# Mutating a nanobody against a CBS domain-containing protein

The target was a CBS domain-containing protein from Oxalobacteraceae, possibly one domain of a longer chain.

Target sequence: MDKPISTLMSPDVTTVRADDTIEAVGATLRSSGLTFVPVVDAPGDTVLGIISAEDIVRFEGAKRDPASVRAWEICSYKPVEVTADASACDVARLMVERQVHHVVVMDEDSLVGVVSSLDYVKEFIK

Starting nanobody, numbered sequentially along the chain: QVQLVESGGGLVQAGGSLRLSCAASGSISNTFMMGWYRQAPGKERELVAAILSSGKAFYADSVKGRFTISRDNAKNTVYLQMNSLKPEDTAVYYCNFLVEVPDSFGSETIEYWGKGTPVTVSS

Predicted complex (target, then binder):
């Protein structure tokens, strides 16, 4: 699998806004069937972080009001970022090393895609 | 080696003001985000304010309008101006820097924490 990560990534990236409520974030995850979503301040802006379905579950366990808490308050601020021309093999190795299931793909400060472990599984079965 | 050094905490009467500072000792280059967290006795640590390298700031609803976060990139320093202080603001305040460093495929983020500065607001 020695090809650019851009060939495996999902380029139609669903995002949420930093000021979106957790209620809205949860609805976005459910309606799109996604297990995670990048958080941005505005469309085309820097990725602030990510929110996963696991983060929503943890949030619900804390019994806070999802209508009063914003995405920027609970997101994971340290997303693993890779460049679009990074080797897919190197990105997979990085995902294992960092114990993450998702990375964001950047091209000169622009979010251009996301990659999940499932994207690798899809590639494997081609 | 980078250390974050907080200052400006202390005891203040309700309605008063304090200004917290947090400076990096050592050389750092790309600080993606600087933030202030607080932890009151018996409560979980909460993020109260954050500021991006662009200058965009975010505030928890409990402090919005009363607290102002700012950063001085030349000094690698973050500030928190706390006005109209309430007893509920009593906590240990921690600064946090998220620093981006380049690597062979993009960037890695390194997180630094201060040791905390106590703030007590008396009624």
């Amino acid at each position: 699998m020695d090809k650019p990560i851009s060939t495996l990534m999902s380029p139609d990236v669903t995002t949420v806004r930093a000021d979106d409520t957790i209620e809205a974030v949860g609805a976005t995850l459910r309606s799109s069937g996604l297990t995670f979503v990048p958080v941005v301040d505005a469309p085309g802006d820097t990725v602030l972080g990510i929110i996963s379905a696991e983060d929503i579950v943890r949030f619900e366990g804390a019994k806070r009001d999802p209508a009063s808490v914003r995405a920027w308050e609970i997101c994971s601020y340290k997303p693993v970022e890779v460049t679009a021309d990074a080797s897919a093999c190197d990105v997979a190795r990085l995902m294992v090393e960092r114990q993450v299931h998702h990375v964001v793909v950047m091209d000169e400060d622009s979010l251009v895609g996301v990659v999940s472990s499932l994207d690798y599984v899809k590639e494997f079965i081609k | 080696q980078v250390q974050l050094v907080e200052s400006g905490g202390g005891l203040v009467q309700a309605g008063g003001s304090l200004r917290l500072s947090c400076a990096a000792s050592g050389s750092i280059s790309n600080t993606f985000m600087m933030g202030w967290y607080r932890q009151a006795p018996g409560k979980e640590r909460e993020l109260v304010a954050a500021i991006l390298s662009s200058g965009k700031a975010f505030y928890a609803d409990s402090v919005k309008g009363r607290f102002t976060i700012s950063r001085d990139n030349a000094k690698n320093t973050v500030y928190l101006q706390m006005n109209s202080l309430k007893p509920e603001d009593t906590a240990v305040y921690y600064c946090n820097f998220l620093v981006e460093v380049p690597d062979s495929f993009g960037s890695e983020t390194i997180e630094y924490w201060g040791k905390g500065t106590p703030v007590t607001v008396s009624s």

All structures and binding outcomes here were predicted by computation, and none was measured.

## Candidate 1: M33R/T109A

The nanobody's M33, in CDR1, rested against target Y77, while T109 in CDR3 only grazed target K78. M33R/T109A was evaluated for its effect on binding, and the prediction was neutral. R33 still lay against Y77, and A109 still grazed K78. Arginine's long, flexible stem could probably stand in for methionine's. The starting design remained the running best.

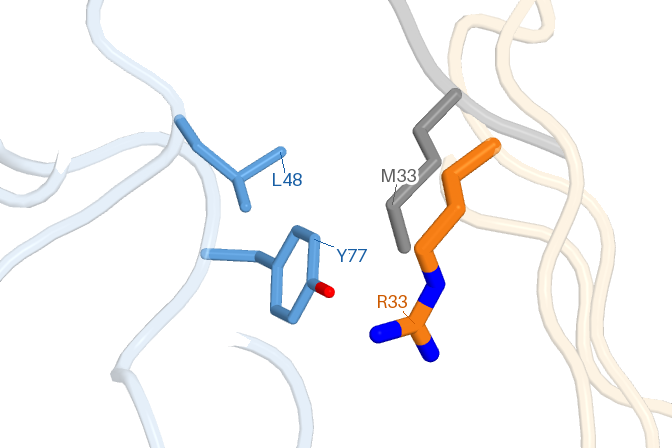
M33R near target L48 and Y77, with the old side chain gray, the new one orange and target residues blue. Each close-up shows one of several predicted models, with close polar atoms joined by dashes; only those that persist from model to model count as bonds in the text.

## Candidate 2: Y59R/L98F

Y59 in CDR2 brushed target W72, and the nanobody's L98 in CDR3 leaned on target Y77. With Y59R/L98F, modelled binding came out comparable to the running best. R59 stayed peripheral and F98 reached both Y77 and K78, but nanobody L52 lost contact with target L48. Gain and loss may have cancelled, and neither mutation was kept.

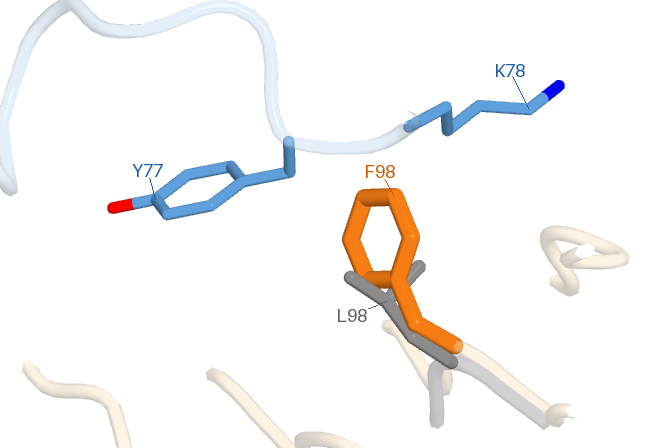
L98F beside target Y77 and K78.

## Candidate 3: Y59K

This candidate changed only Y59, at the fringe of target W72. With Y59K in place, predicted binding was about the same as for the running best. Lysine made just as little contact as tyrosine, suggesting that the ring had contributed little. The mutation was not carried forward.

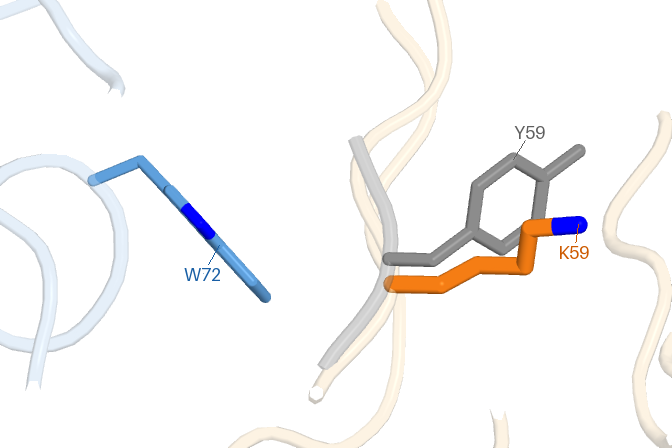
Y59K beside target W72.

## Candidate 4: F105W

F105 in CDR3 sat against L94 on a target helix. When it became tryptophan, computed binding improved. W105 kept L94, extended to target D90 and R98, and formed a hydrogen bond with target E97. The larger indole ring probably helped by covering more of the helix and offering an NH donor that phenylalanine lacks. This became the running best.

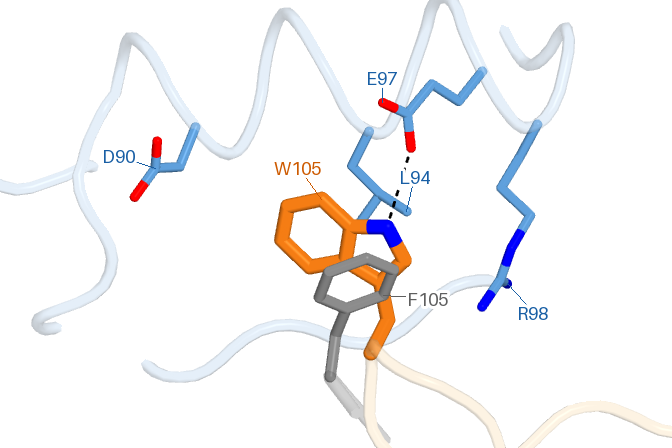
F105W with target D90, L94, E97 and R98, the old nanobody overlaid on the new pose.

## Candidate 5: Y59W/W105V

Y59 was marginal to target W72, whereas W105 spanned target D90, L94 and R98 and bonded to E97. The predicted verdict on Y59W/W105V was unfavorable.

W59 remained marginal, and the pose shifted. V105 met target V82, A86, D90 and L94 and made a backbone hydrogen bond with T83, but gave up E97 and R98. Nanobody D61 also lost its salt bridge to target R70. Valine may have been too small to replace the indole, though Y59W could have contributed. Both were dropped.

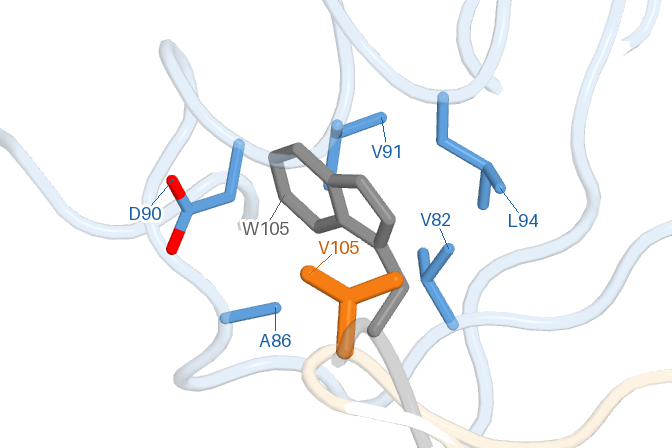
W105V among target V82, A86, D90, V91 and L94, the old nanobody overlaid on the new pose.

## Candidate 6: F32N/L98Q

In the running best, CDR1's F32 touched target L48 and Y77, and nanobody L98 also touched Y77. Making F32N/L98Q gave poorer predicted binding. N32 had no consistent partner, Q98 only skimmed Y77, and W105 lost its bond to target E97. Two polar replacements probably left this hydrophobic patch poorly covered, although their effects could not be separated. The running best stood.

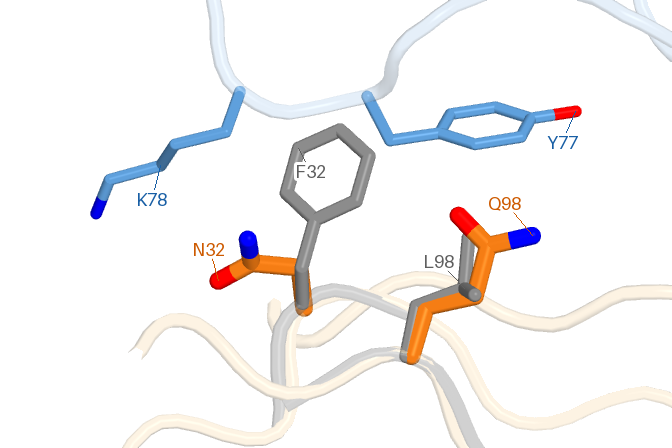
F32N/L98Q near target Y77 and K78, the old nanobody overlaid on the new pose.

## Candidate 7: F32V/D103G

F32 lay across target L48 and Y77, and D103 in CDR3 formed a salt bridge with target R98. With F32V/D103G, binding was expected to be weaker than for the running best. V32 managed only a faint contact with target K78, G103 made no lasting contact, and W105 slipped off target D90. Losing either the ring or the charge pair could explain the result. The candidate was set aside.

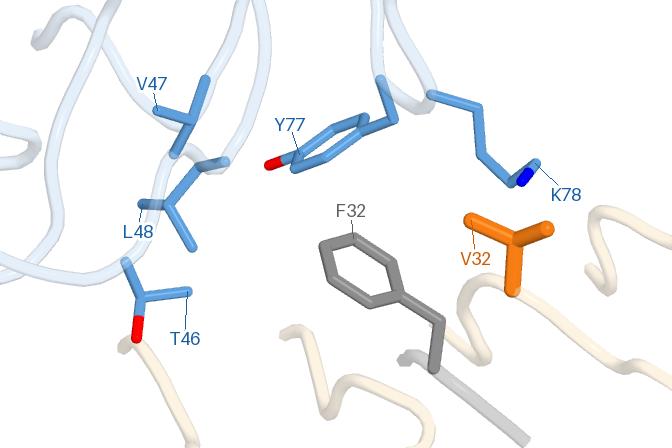
F32V near target T46, V47, L48, Y77 and K78.

## Candidate 8: L98N/G106Y

Nanobody L98 rested on target Y77, while G106 in CDR3 had no regular contact with the target. L98N/G106Y brought a large improvement in predicted binding and became the running best.

N98 kept the Y77 contact. Y106 settled against target V82 and L94 and hydrogen-bonded to target R98, and W105 also reached V82. In the nanobody framework, E44 gained contact with target A62, and E46 formed a salt bridge with target R64. The D103 bridge to R98 and the W105 bond to E97 were lost. Covering a hydrophobic surface that glycine had left bare was a plausible source of the gain, but neither mutation was tested alone.

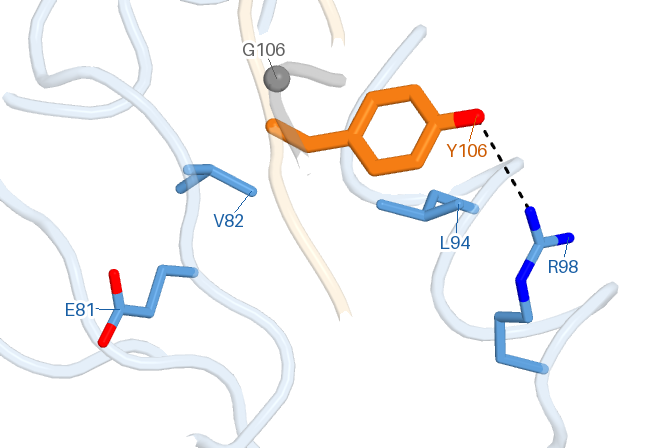
G106Y with target E81, V82, L94 and R98, the old nanobody overlaid on the new pose.

## Candidate 9: A50D/Y106F

A50 in CDR2 sat against target W72, and Y106 combined its V82 and L94 contacts with the bond to target R98. The prediction for A50D/Y106F was strongly unfavorable, and both were discarded.

F106 held V82 and L94 but had no hydroxyl to offer R98. D50 stayed against W72 and gained a hydrogen bond to target Y77, yet framework E44, E46 and D61 all lost their target partners. Burying a carboxylate beside tryptophan may have been costly, as may removing the hydroxyl.

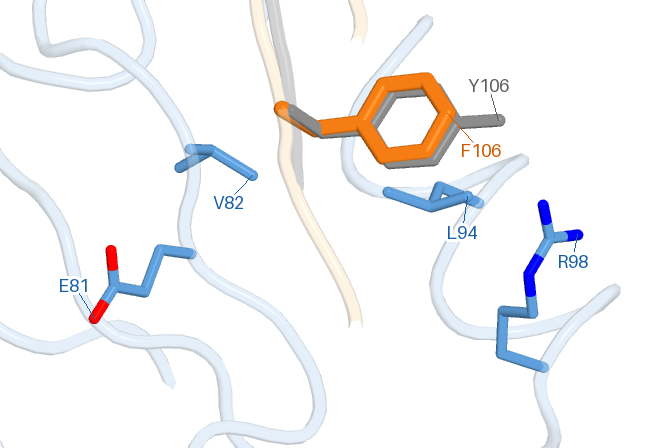
Y106F with target E81, V82, L94 and R98.

## Candidate 10: F32I

By this stage, F32 touched target L48, Y77 and K78. With F32I alone, modelled binding was poorer. I32 merely brushed Y77, nanobody E44 left target A62, and nanobody E100 lost a salt bridge to target K78. Hydrophobicity was apparently not enough here: a short, branched side chain seemed unable to span what a flat ring could. F32 was retained.

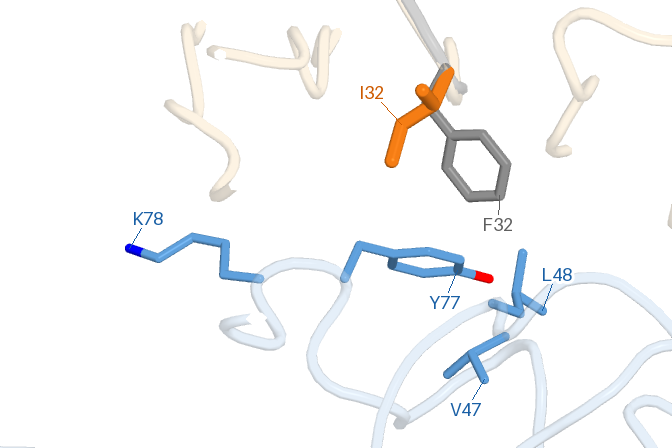
F32I near target V47, L48, Y77 and K78.

## Candidate 11: F32L/Y106I

F32 covered target L48, Y77 and K78, while Y106 engaged target V82, L94 and R98. With F32L/Y106I in place, predicted binding was far weaker, so the running best stayed.

L32 found no stable partner, and I106 kept only L94. The framework contacts of E44, E46 and D61 disappeared, and nanobody E100 came close to the similarly charged target E81. New contacts from K56 to target D41 and from W105 to target T83 did not compensate. Both aliphatic replacements probably covered less surface than the rings had.

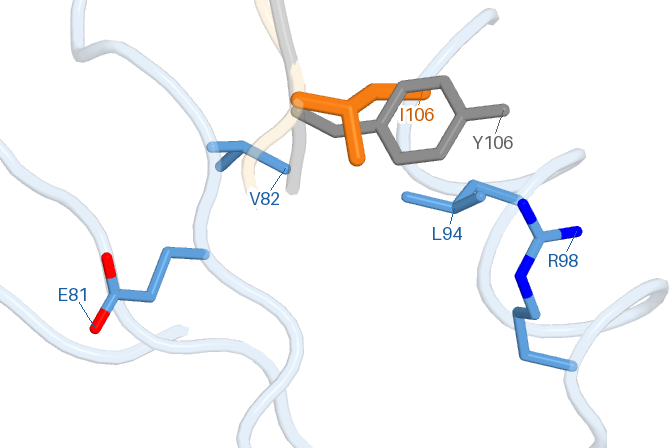
Y106I with target E81, V82, L94 and R98.

## Candidate 12: M33Y

M33 lay against target Y77, which nanobody N98 also touched. On changing it to tyrosine, computed binding worsened sharply. Y33 still met Y77, but N98 no longer did. Since flexible arginine had been tolerated earlier, a rigid ring may have crowded this spot, though the contacts did not explain so large a drop. M33 stayed.

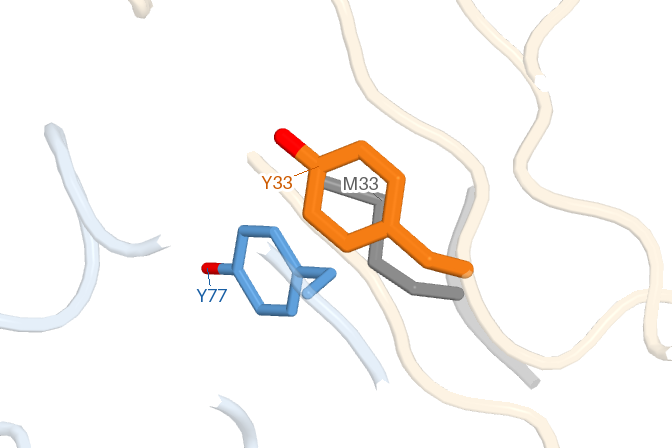
M33Y beside target Y77.

## Candidate 13: F32Y

F32Y added a hydroxyl to the ring that touched target L48, Y77 and K78. Its predicted effect on binding was neutral. Y32 kept Y77 and exchanged the other contacts for a hydrogen bond to the backbone of target V47. Set beside the asparagine, valine, isoleucine and leucine variants, this suggested that an aromatic ring was what mattered. The running best kept F32.

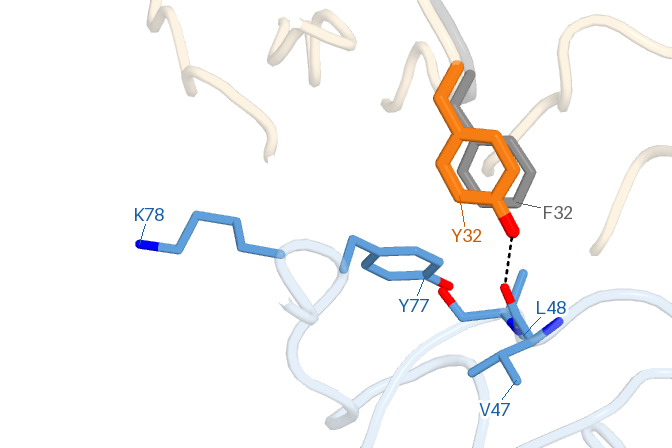
F32Y near target V47, L48, Y77 and K78.

## Candidate 14: L52F/W105K

L52 in CDR2 touched target L48. W105 now nestled among target V82, A86, D90, V91 and L94, with a backbone hydrogen bond to T83. With L52F/W105K, binding was expected to be much poorer, and neither was kept.

K105 traded all of that for a salt bridge to D90, and nanobody E100 lost its bridge to target K78. CDR2 actually gained contacts, with F52 reaching target Y77, K56 reaching D41, and F58 reaching D19 and L48. The likelier cause was therefore W105K, since an exposed charge pair seldom repays the loss of a well-buried ring.

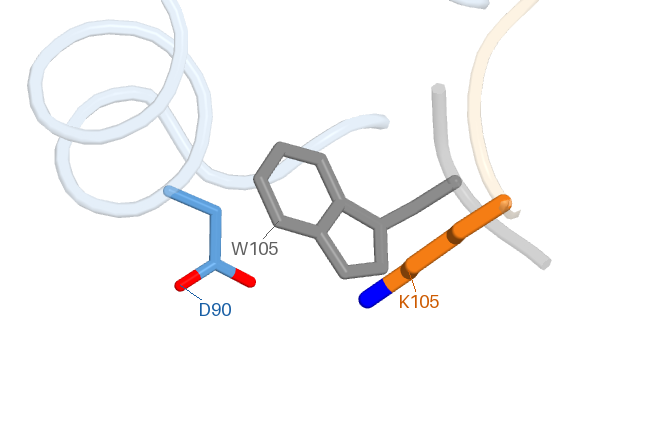
W105K beside target D90, the old nanobody overlaid on the new pose.

## Candidate 15: K56R/E108Y

K56 in CDR2 made only slight contact with target D41, and E108 in CDR3 formed a salt bridge with target R98. With K56R/E108Y, predicted binding was stronger, making this the running best.

R56 lay against D41 and formed a salt bridge with it, while nearby F58 gained contact with target D41 and L48. Y108 rested on target V80 and R98. Nanobody N98 loosened from Y77, and Y106 left V82. Arginine's broad guanidinium group suits a carboxylate, and tyrosine can lie along both valine and arginine, so either mutation may have helped.

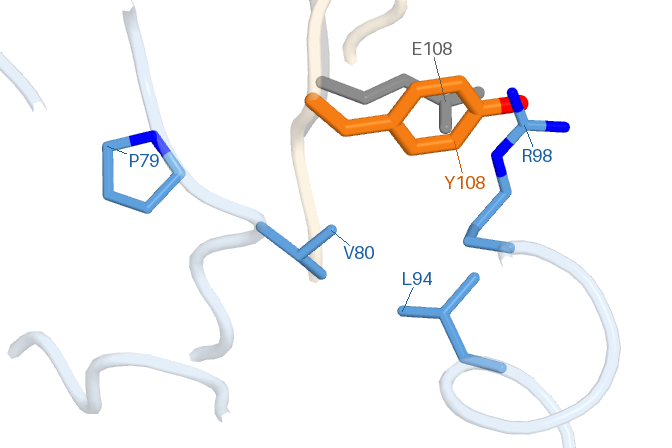
E108Y with target P79, V80, L94 and R98.

## Candidate 16: N98Y/S104Q

In CDR3, N98 now only skimmed target Y77, and S104 skimmed target T83. When N98Y/S104Q was introduced, modelled binding worsened. Y98 pressed against Y77, Q104 stayed peripheral, and Y106 regained target V82. However, Y108 lost target V80, and T109 lost a hydrogen bond to the Y77 backbone. The extra bulk may have displaced this stretch of CDR3, although phenylalanine at 98 had been tolerated in an earlier background. The pair was dropped.

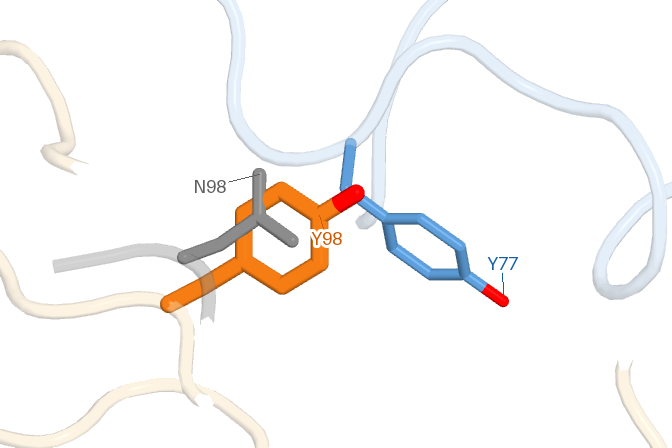
N98Y beside target Y77.

## Candidate 17: L52E/Y59S

L52 rested on target L48, and Y59 remained at the edge of target W72. The predicted call on L52E/Y59S was unfavorable, leaving the running best unchanged.

E52 kept L48 but placed its negative charge near target D41, and F58 lost both of those residues. Nanobody E100 also approached target E81, while N98 and Y106 recovered their contacts with Y77 and V82. S59 stayed marginal, so charge repulsion at position 52 seemed the more plausible cause.

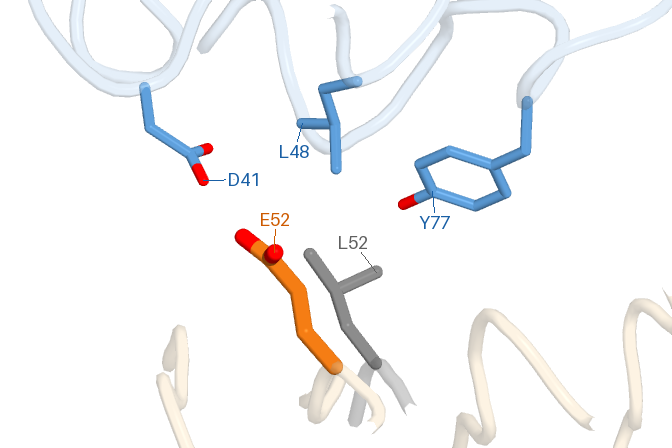
L52E near target D41, L48 and Y77.

## The final design

The best design overall was candidate 15, carrying K56R/L98N/F105W/G106Y/E108Y. It was predicted to bind far better than the starting nanobody, with a confidently modelled interface.

Final sequence: QVQLVESGGGLVQAGGSLRLSCAASGSISNTFMMGWYRQAPGKERELVAAILSSGRAFYADSVKGRFTISRDNAKNTVYLQMNSLKPEDTAVYYCNFNVEVPDSWYSYTIEYWGKGTPVTVSS

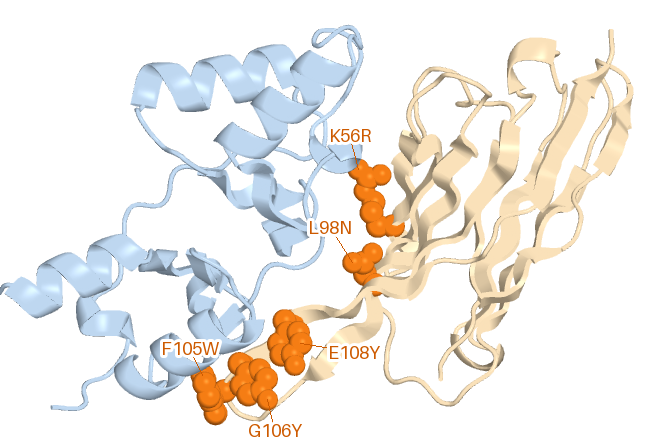
The final complex, with the target pale blue, the nanobody pale orange and side chains that differ from the start as orange spheres.

## What this target wants from a binder

The predictions favored large aromatics in CDR3. Tryptophan at 105, the only gain isolated by a single mutation, ended up against target V82, A86, D90, V91 and L94. Tyrosines at 106 and 108, each introduced with another mutation, covered target L94, V80 and R98. Backbone hydrogen bonds from nanobody W105 and S107 to target T83 and E81 held the loop alongside a target strand.

Around target L48, Y77 and K78, the models favored phenylalanine or tyrosine at 32 and a flexible side chain at 33, with leucine retained at 52 and asparagine at 98. Arginine at 56 suited target D41. Nanobody L47, A50 and F58 covered target W72, and framework E46 and D61 paired with target R64 and R70. Position 59 offered little.

The predictions argued against non-aromatic residues at 32 and tyrosine at 33. Less firmly, because the mutations came in pairs, they also disfavored valine or lysine at 105, replacing the tyrosine at 106, and acidic side chains at 50 or 52.